Side-chain swaps in a nanobody directed at ResA

The target was the thiol-disulfide oxidoreductase ResA from Pseudomonadota, possibly a single domain of it: MLLNTPVCDFGWKAPDFALKDPDGNSFTMSECIGEKGLLLAFVCNHCPYVQAIGDRLAANTSLLISEGFGVLAVMSNDYHSVPADAPRKMKDFSQLYDFEFPYLVDENQTVGKRYGAVCTPDFFGLNSKGELQYRGR

The starting binder was a nanobody of 118 residues: QVQLVESGGGLVQAGGSLRLSCAASGSIDSISIMGWYRQAPGKERELVAAIIIFLDLIYYADSVKGRFTISRDNAKNTVYLQMNSLKPEDTAVYYCAAIDGKEKKYYWGQGTQVTVSS

In silico complex, binder last:
Amino acid sequence: MLLNTPVCDFGWKAPDFALKDPDGNSFTMSECIGEKGLLLAFVCNHCPYVQAIGDRLAANTSLLISEGFGVLAVMSNDYHSVPADAPRKMKDFSQLYDFEFPYLVDENQTVGKRYGAVCTPDFFGLNSKGELQYRGR
Amino acid sequence: QVQLVESGGGLVQAGGSLRLSCAASGSIDSISIMGWYRQAPGKERELVAAIIIFLDLIYYADSVKGRFTISRDNAKNTVYLQMNSLKPEDTAVYYCAAIDGKEKKYYWGQGTQVTVSS
């Protein structure tokens, strides 16, 4: 039951993970946490809500990075079923908006399921210790 | 051009409370982050609390978490900082900041003094 998946409580220690970007570079979530915390976003290329905020997402995440936050995005769709979300398209999407953060492929959807990310965009705000402070869309 | 007007500072005894207000006016449609910084004498300005408006996400510095609450009144374009359980270490000039995400520009208020006596 998707609605019965536990919602992360404040202070929940976010599970670590390692994923690759479309070029094959590996990123570990815990190593990307900044001095002030981490913004973790579950997004996809084809989502109209993500497309509608693309410029603002890029500008605001750039500012967050300059303030000492880390930023990561994760694509958890099965891109074999949704080709618009394929890694090549993710690279094009990042370049279109000039995203300054890694945009990672969750090949088997394991990270998305573990986080309970059921829609996009889905944002997780973590503190410097990797504990959940905010969750929203 | 954004203008920020701060109010609510003052002198308070340790354990007391104050509520700071920051009213934003002008070209505010693209303000994406509003928050509070503070600067004690001889120290660097530090981020205390912020609202990332387009994500509806709130940040607090570890030193104030659980004691301070930031909130926003969208109708008045006003951000508040409710400061409870104040300590002498909270003594500082508190500055409101607004960040225009479209122009990537910071706007600052003039600052309001908060003094917490032991």
């Amino acid at each position: 039951m998707l609605l019965n998946t536990p919602v992360c409580d404040f202070g929940w220690k976010a599970p670590d993970f390692a994923l690759k970007d479309p070029d094959g570079n590996s990123f570990t979530m815990s190593e990307c946490i900044g001095e002030k915390g981490l913004l973790l976003a579950f997004v996809c290329n084809h989502c109209p809500y993500v497309q509608a905020i693309g410029d603002r997402l890029a500008a605001n995440t750039s500012l967050l990075i300059s303030e000492g936050f880390g930023v990561l995005a994760v694509m958890s769709n099965d891109y074999h079923s949704v080709p618009a979300d394929a890694p090549r398209k993710m690279k094009d999407f990042s370049q279109l908006y000039d995203f300054e953060f890694p945009y990672l492929v969750d090949e088997n959807q394991t990270v998305g399921k573990r986080y309970g990310a059921v829609c996009t965009p889905d944002f997780f705000g973590l503190n410097s210790k990797g504990e959940l402070q905010y969750r929203g869309r | 051009q954004v203008q920020l007007v701060e109010s609510g500072g003052g002198l308070v005894q340790a354990g007391g409370s104050l509520r700071l207000s920051c009213a934003a006016s002008g070209s505010i449609d693209s303000i994406s982050i509003m928050g509070w910084y503070r600067q004690a004498p001889g120290k660097e300005r530090e981020l205390v609390a912020a609202i990332i408006i387009f994500l509806d996400l709130i940040y607090y510095a570890d030193s104030v978490k659980g004691r301070f609450t930031i909130s926003r009144d969208n109708a008045k374009n006003t951000v508040y900082l409710q400061m409870n359980s104040l300590k002498p270490e909270d003594t500082a000039v508190y500055y409101c900041a607004a960040i225009d995400g479209k122009e990537k520009k910071y706007y600052w208020g003039q600052g309001t003094q908060v003094t917490v006596s032991s």

The site combined a helical face of the target, running from I53 to E67, with a neighbouring strand surface bearing L39, F123 and Y134. Binder F54 lay against the helix, while binder L55 and L57, also in CDR2, covered the strands. CDR1, CDR3 and the framework made further contacts. Numbering runs sequentially along each chain and follows no antibody scheme. All structures and effects on binding described here were computed, and none was measured in a laboratory.

The first candidate, L55→Q, gave a loss in predicted affinity. The leucine had rested on target L39 and F123, whereas the glutamine variant could not be placed reliably. A polar amide probably suited this greasy patch poorly, and the starting sequence remained the working design.

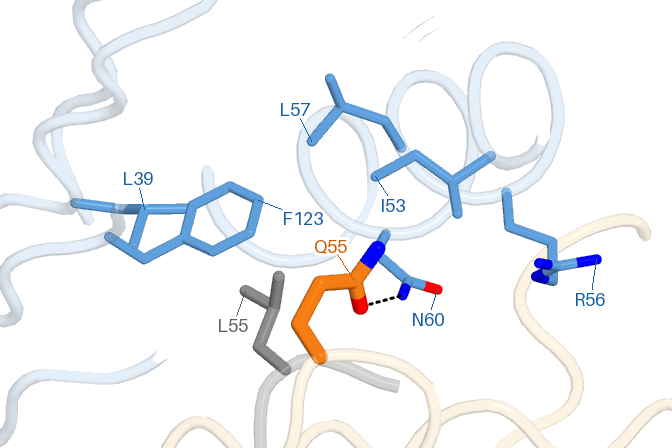
L55→Q near target L39 and F123, with the old side chain gray, the new one orange and target residues blue. These views use one predicted model apiece and draw its polar contacts as dashes; the discussion ignores those that don't recur across predictions.

The binder was next altered by G101→P, and its predicted grip tightened greatly. Glycine in CDR3 had only grazed target A59 and L63; proline settled against both and against N60. Binder Y106 also reached target L63, although binder Y37 lost its hydrogen bond to target E67. The ring plausibly added nonpolar surface while stiffening the loop. The swap was kept.

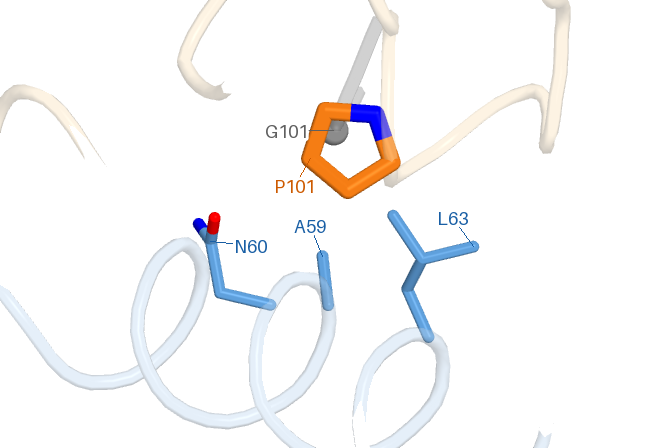
G101→P beside target A59, N60 and L63.

Grafting L57→V onto the working design loosened its modelled grip. Valine retained target Y134 and added F123, but binder L47 and Y59 both parted from target K36. The shorter, branched side chain may have changed how CDR2 was seated, and it was not adopted.

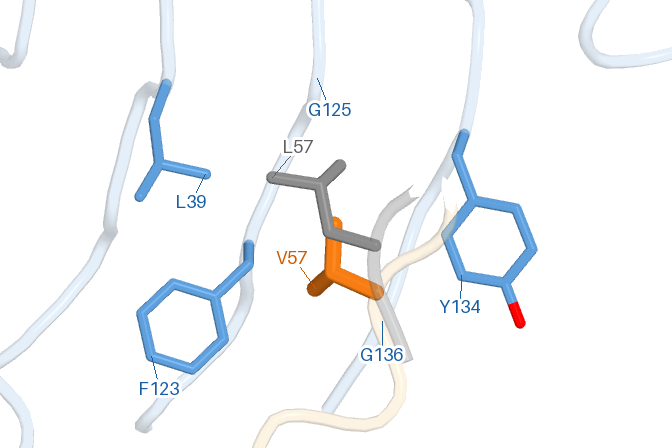
Binder L57→V near target L39, F123 and Y134.

In the next candidate, F54→Q + D56→W made the binder far less sticky in prediction. Phenylalanine had nestled among target I53, R56, L57 and N60, while glutamine merely brushed R56. Tryptophan spread over target F123, Y134 and G136, but the binder shifted and its K65 lost a hydrogen bond to target Q133. Either the missing ring or the added bulk could have been responsible. Both swaps were dropped.

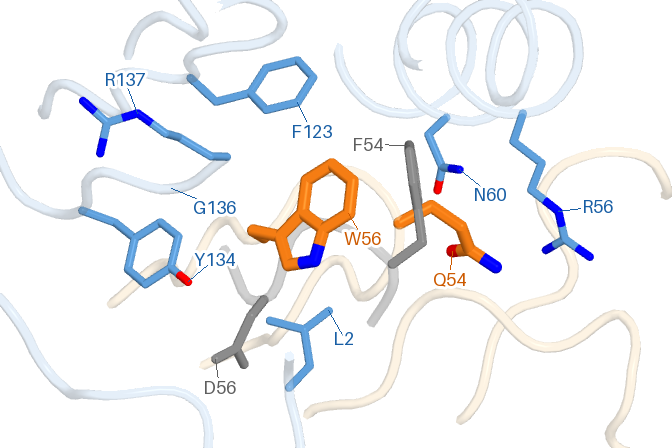
F54→Q + D56→W with target R56, N60, F123 and Y134.

With L55→K included, the binder was expected to fall far short of the working design. Lysine kept target F123 and hydrogen-bonded to the backbone of R137, but gave up L39. As with glutamine, polarity seemed unwelcome here, and the new bond probably could not repay the cost of partly burying a charge. Leucine stayed.

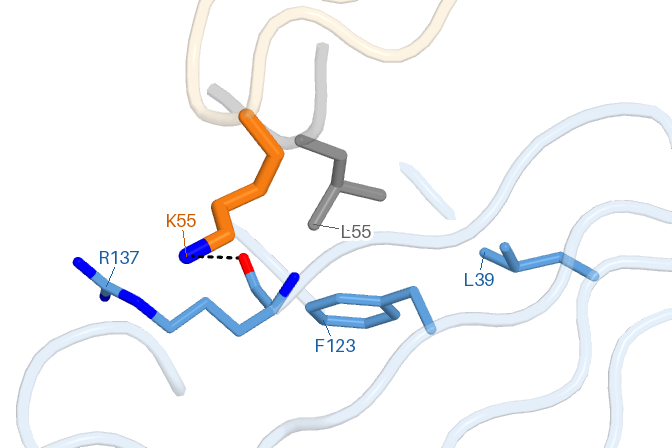
L55→K among target L39, F123 and R137.

When S32→D was made, predicted recognition of the target improved. Serine in CDR1 had hydrogen-bonded to target N60. Aspartate preserved that bond, fitted more closely against N60 and formed a salt bridge with target R56. Charge pairing was the likely benefit, and D32 joined P101 in the working design.

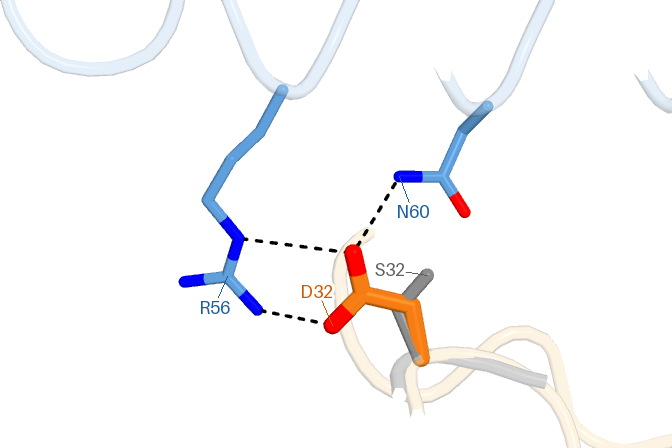
S32→D beside target R56 and N60.

The D56→N variant left predicted affinity about level. Aspartate had only skimmed target Y134 and G136, and asparagine made no lasting contact, which suggested that this CDR2 charge contributed little. The working design was unchanged.

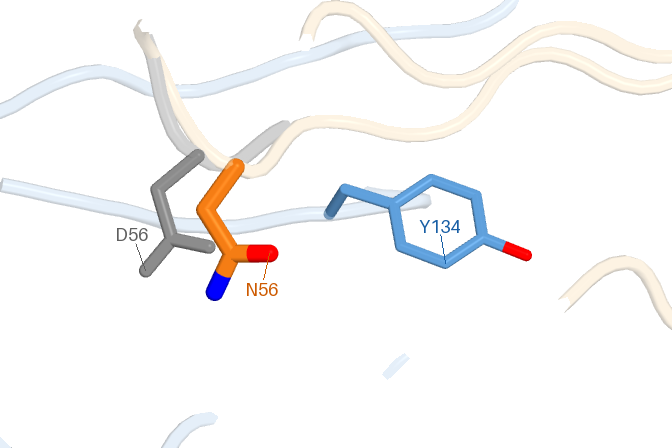
D56→N near target Y134.

The binder was then altered by D32→T + Y59→S, and its computed grip loosened sharply. The swaps removed both the charge paired with target R56 and the CDR2 ring that leaned on target F69. No dependable bound structure emerged, the two effects could not be separated, and the pair was discarded.

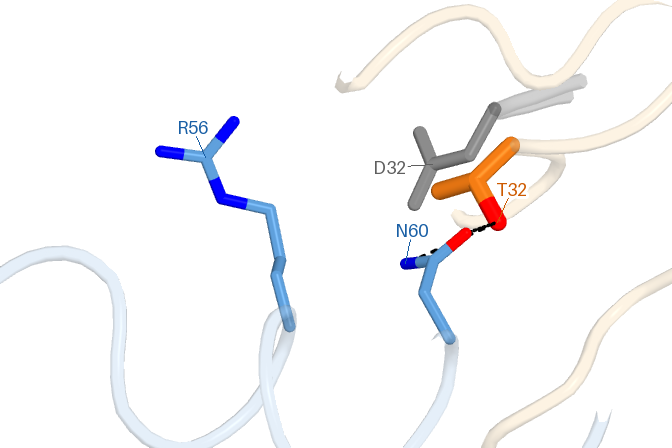
D32→T with target R56 and N60.

Introducing D32→R + Y59→L into the working design also weakened its predicted hold severely, and the pair was set aside. Arginine might have been repelled by target R56, and leucine might have been a poor substitute for the ring against target F69. With the binder's placement uncertain, both ideas remained conjecture.

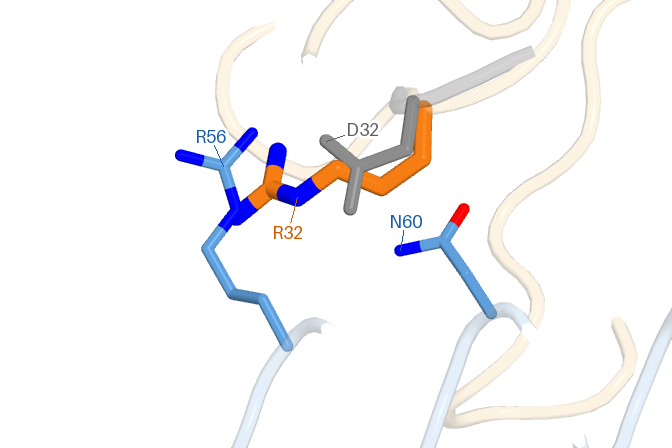
D32→R, laid onto the earlier design's pose, beside target R56 and N60.

In the following candidate, L57→K rendered the modelled binder much less sticky. Leucine by then touched target F123, Y134 and R135, of which lysine kept only Y134. A charged tip probably fitted badly on this largely nonpolar surface, particularly near an arginine. The swap was rejected.

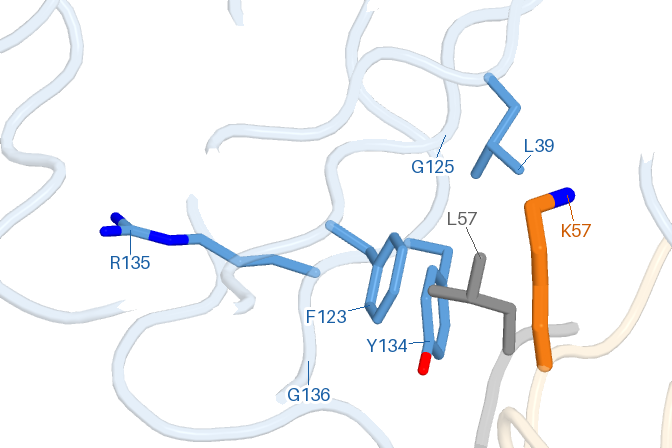
Binder L57→K near target F123, Y134 and R135.

As long as it carried D32→L + L57→I, the binder was predicted to trail the working design by a wide margin. Leucine could not reproduce aspartate's polar bonds to target R56 and N60, and isoleucine branched next to the backbone, as valine had. No trustworthy pose showed which mattered more, and neither swap was retained.

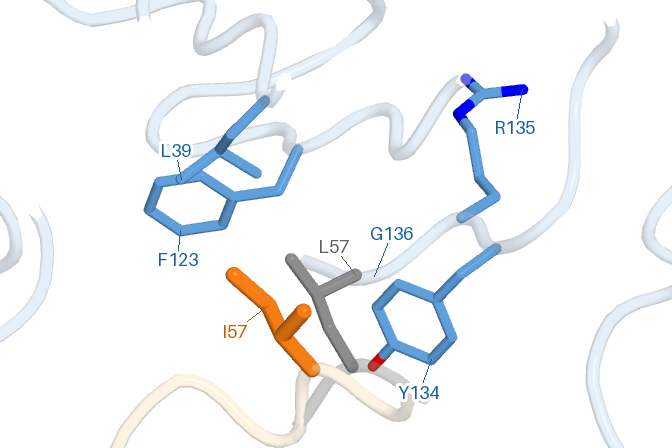
Binder L57→I with target F123, Y134 and R135.

When D32→E was made, computed recognition continued essentially unaltered. Glutamate kept the salt bridge to target R56 but let go of N60. Meanwhile binder I52 met target N60, and binder Y37 regained its bond to target E67. Either acid apparently served, and aspartate stayed.

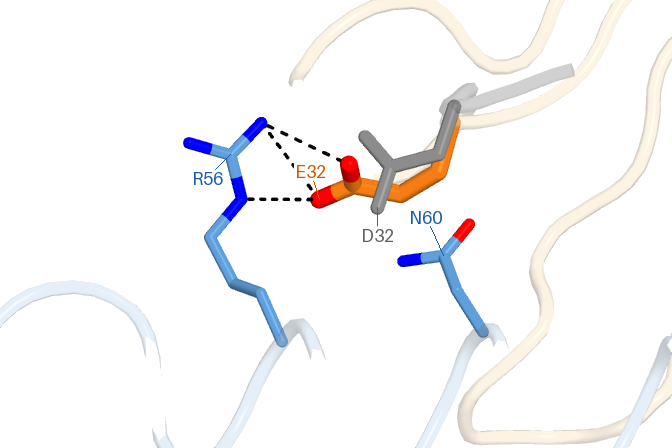
D32→E beside target R56 and N60.

The variant M34→L + L57→M brought a gain in predicted affinity. Position 34 in CDR1 had no persistent target contact before or after. Methionine at 57 kept target Y134 and exchanged F123 and R135 for L39. Binder L55 gained contact with target L39 and a backbone hydrogen bond to Y134, and binder Y37 bonded to target E67. The flexible, nonpolar methionine may have let CDR2 settle better, though an indirect effect of L34 could not be excluded. Both swaps were carried forward.

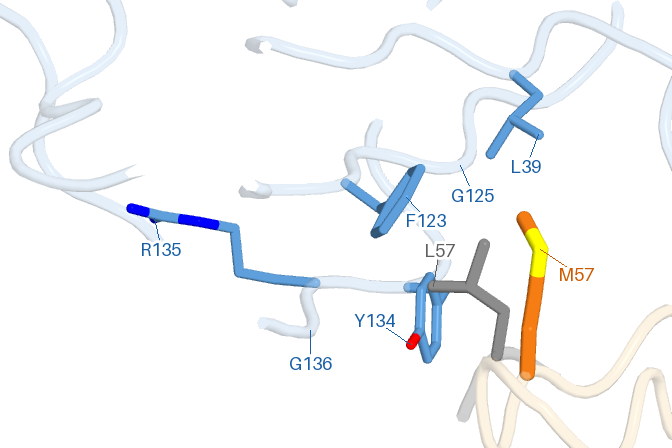
Binder L57→M among target L39, F123 and Y134.

Altering this binder by I52→T + F54→Q greatly slackened its predicted grip. Isoleucine in CDR2 had lain on target L64, whereas threonine scarcely reached N60. Glutamine retained only target R56 from phenylalanine's helical niche, and binder D32 lost its salt bridge. Loss of hydrophobic cover on the helix was a likely cause, although F54→Q was never tested alone. The pair was dropped.

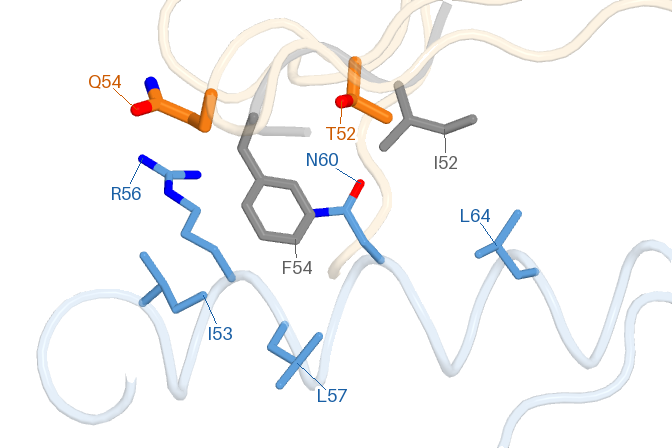
I52→T + F54→Q against target I53, R56, L57, N60 and L64.

Grafting L55→M + M57→E onto the working design weakened its modelled hold drastically. Methionine still covered target L39 and F123, and glutamate made broad contact, including hydrogen bonds to the backbone of target G125 and G136. The contacts alone did not explain the result. Stripping water from a carboxylate may have cost more than those bonds returned, but the change at 55 could also have contributed. Neither was kept.

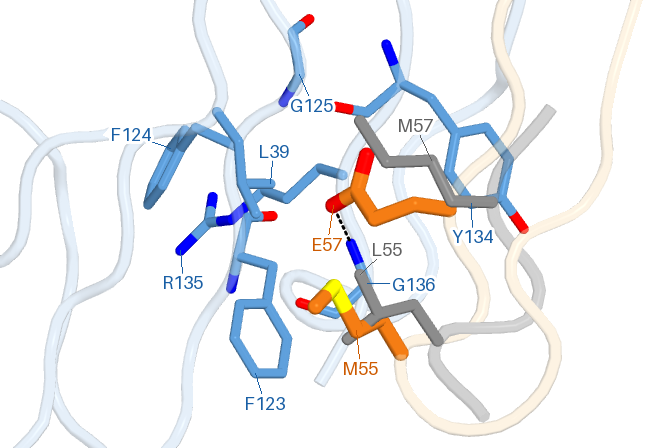
L55→M + M57→E with target L39, F123, G125, Y134 and G136.

In the ensuing candidate, D56→P + Y59→F left the binder about as sticky as before in prediction. Proline rested on target Y134. Tyrosine had touched target K36 and F69, whereas phenylalanine reached L38, L39, L64, F69 and G125. These gains were perhaps offset, since binder F54 parted from target L57 and binder L55 from target L39. The working design stood.

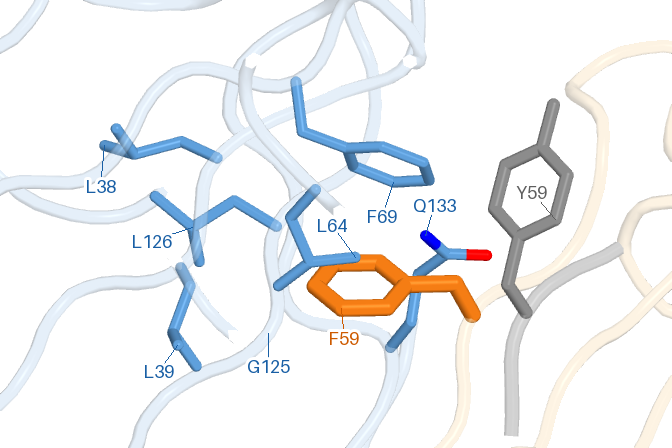
Y59→F among target L38, L39, L64, F69 and G125.

The best design overall carried S32→D + M34→L + L57→M + G101→P. Its interface was modelled with confidence, and it was predicted to bind far better than the start. Its sequence was: QVQLVESGGGLVQAGGSLRLSCAASGSIDSIDILGWYRQAPGKERELVAAIIIFLDMIYYADSVKGRFTISRDNAKNTVYLQMNSLKPEDTAVYYCAAIDPKEKKYYWGQGTQVTVSS

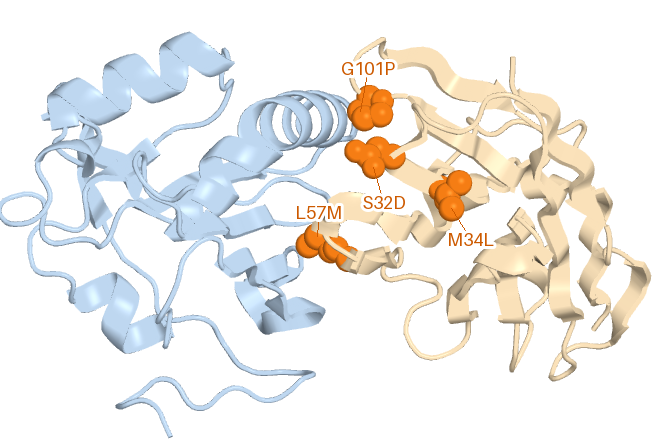
The final complex, with the target pale blue, the binder pale orange and side chains that differ from the start as orange spheres.

Taken together, the predictions favored a hydrophobic CDR2 spanning helix and strands. Binder I52 and F54 covered the helix, L55 sat on target L39 and F123, and methionine at 57, tested together with L34, lay on target L39 and Y134. They also favored proline at binder 101 against target A59, N60 and L63, and an acid at binder 32 facing target R56. An aromatic ring at binder 59 appeared suitable beside target F69, on the evidence of paired swaps only, while binder 56 did not need its charge.

The predictions disfavored polar or charged side chains at binder 55, and lysine or valine at 57. They also went against every pair that put glutamate at 57, replaced F54 with glutamine or removed the acid at 32. Extra hydrogen bonds did not rescue candidates that placed a charge on the target's nonpolar strand surface.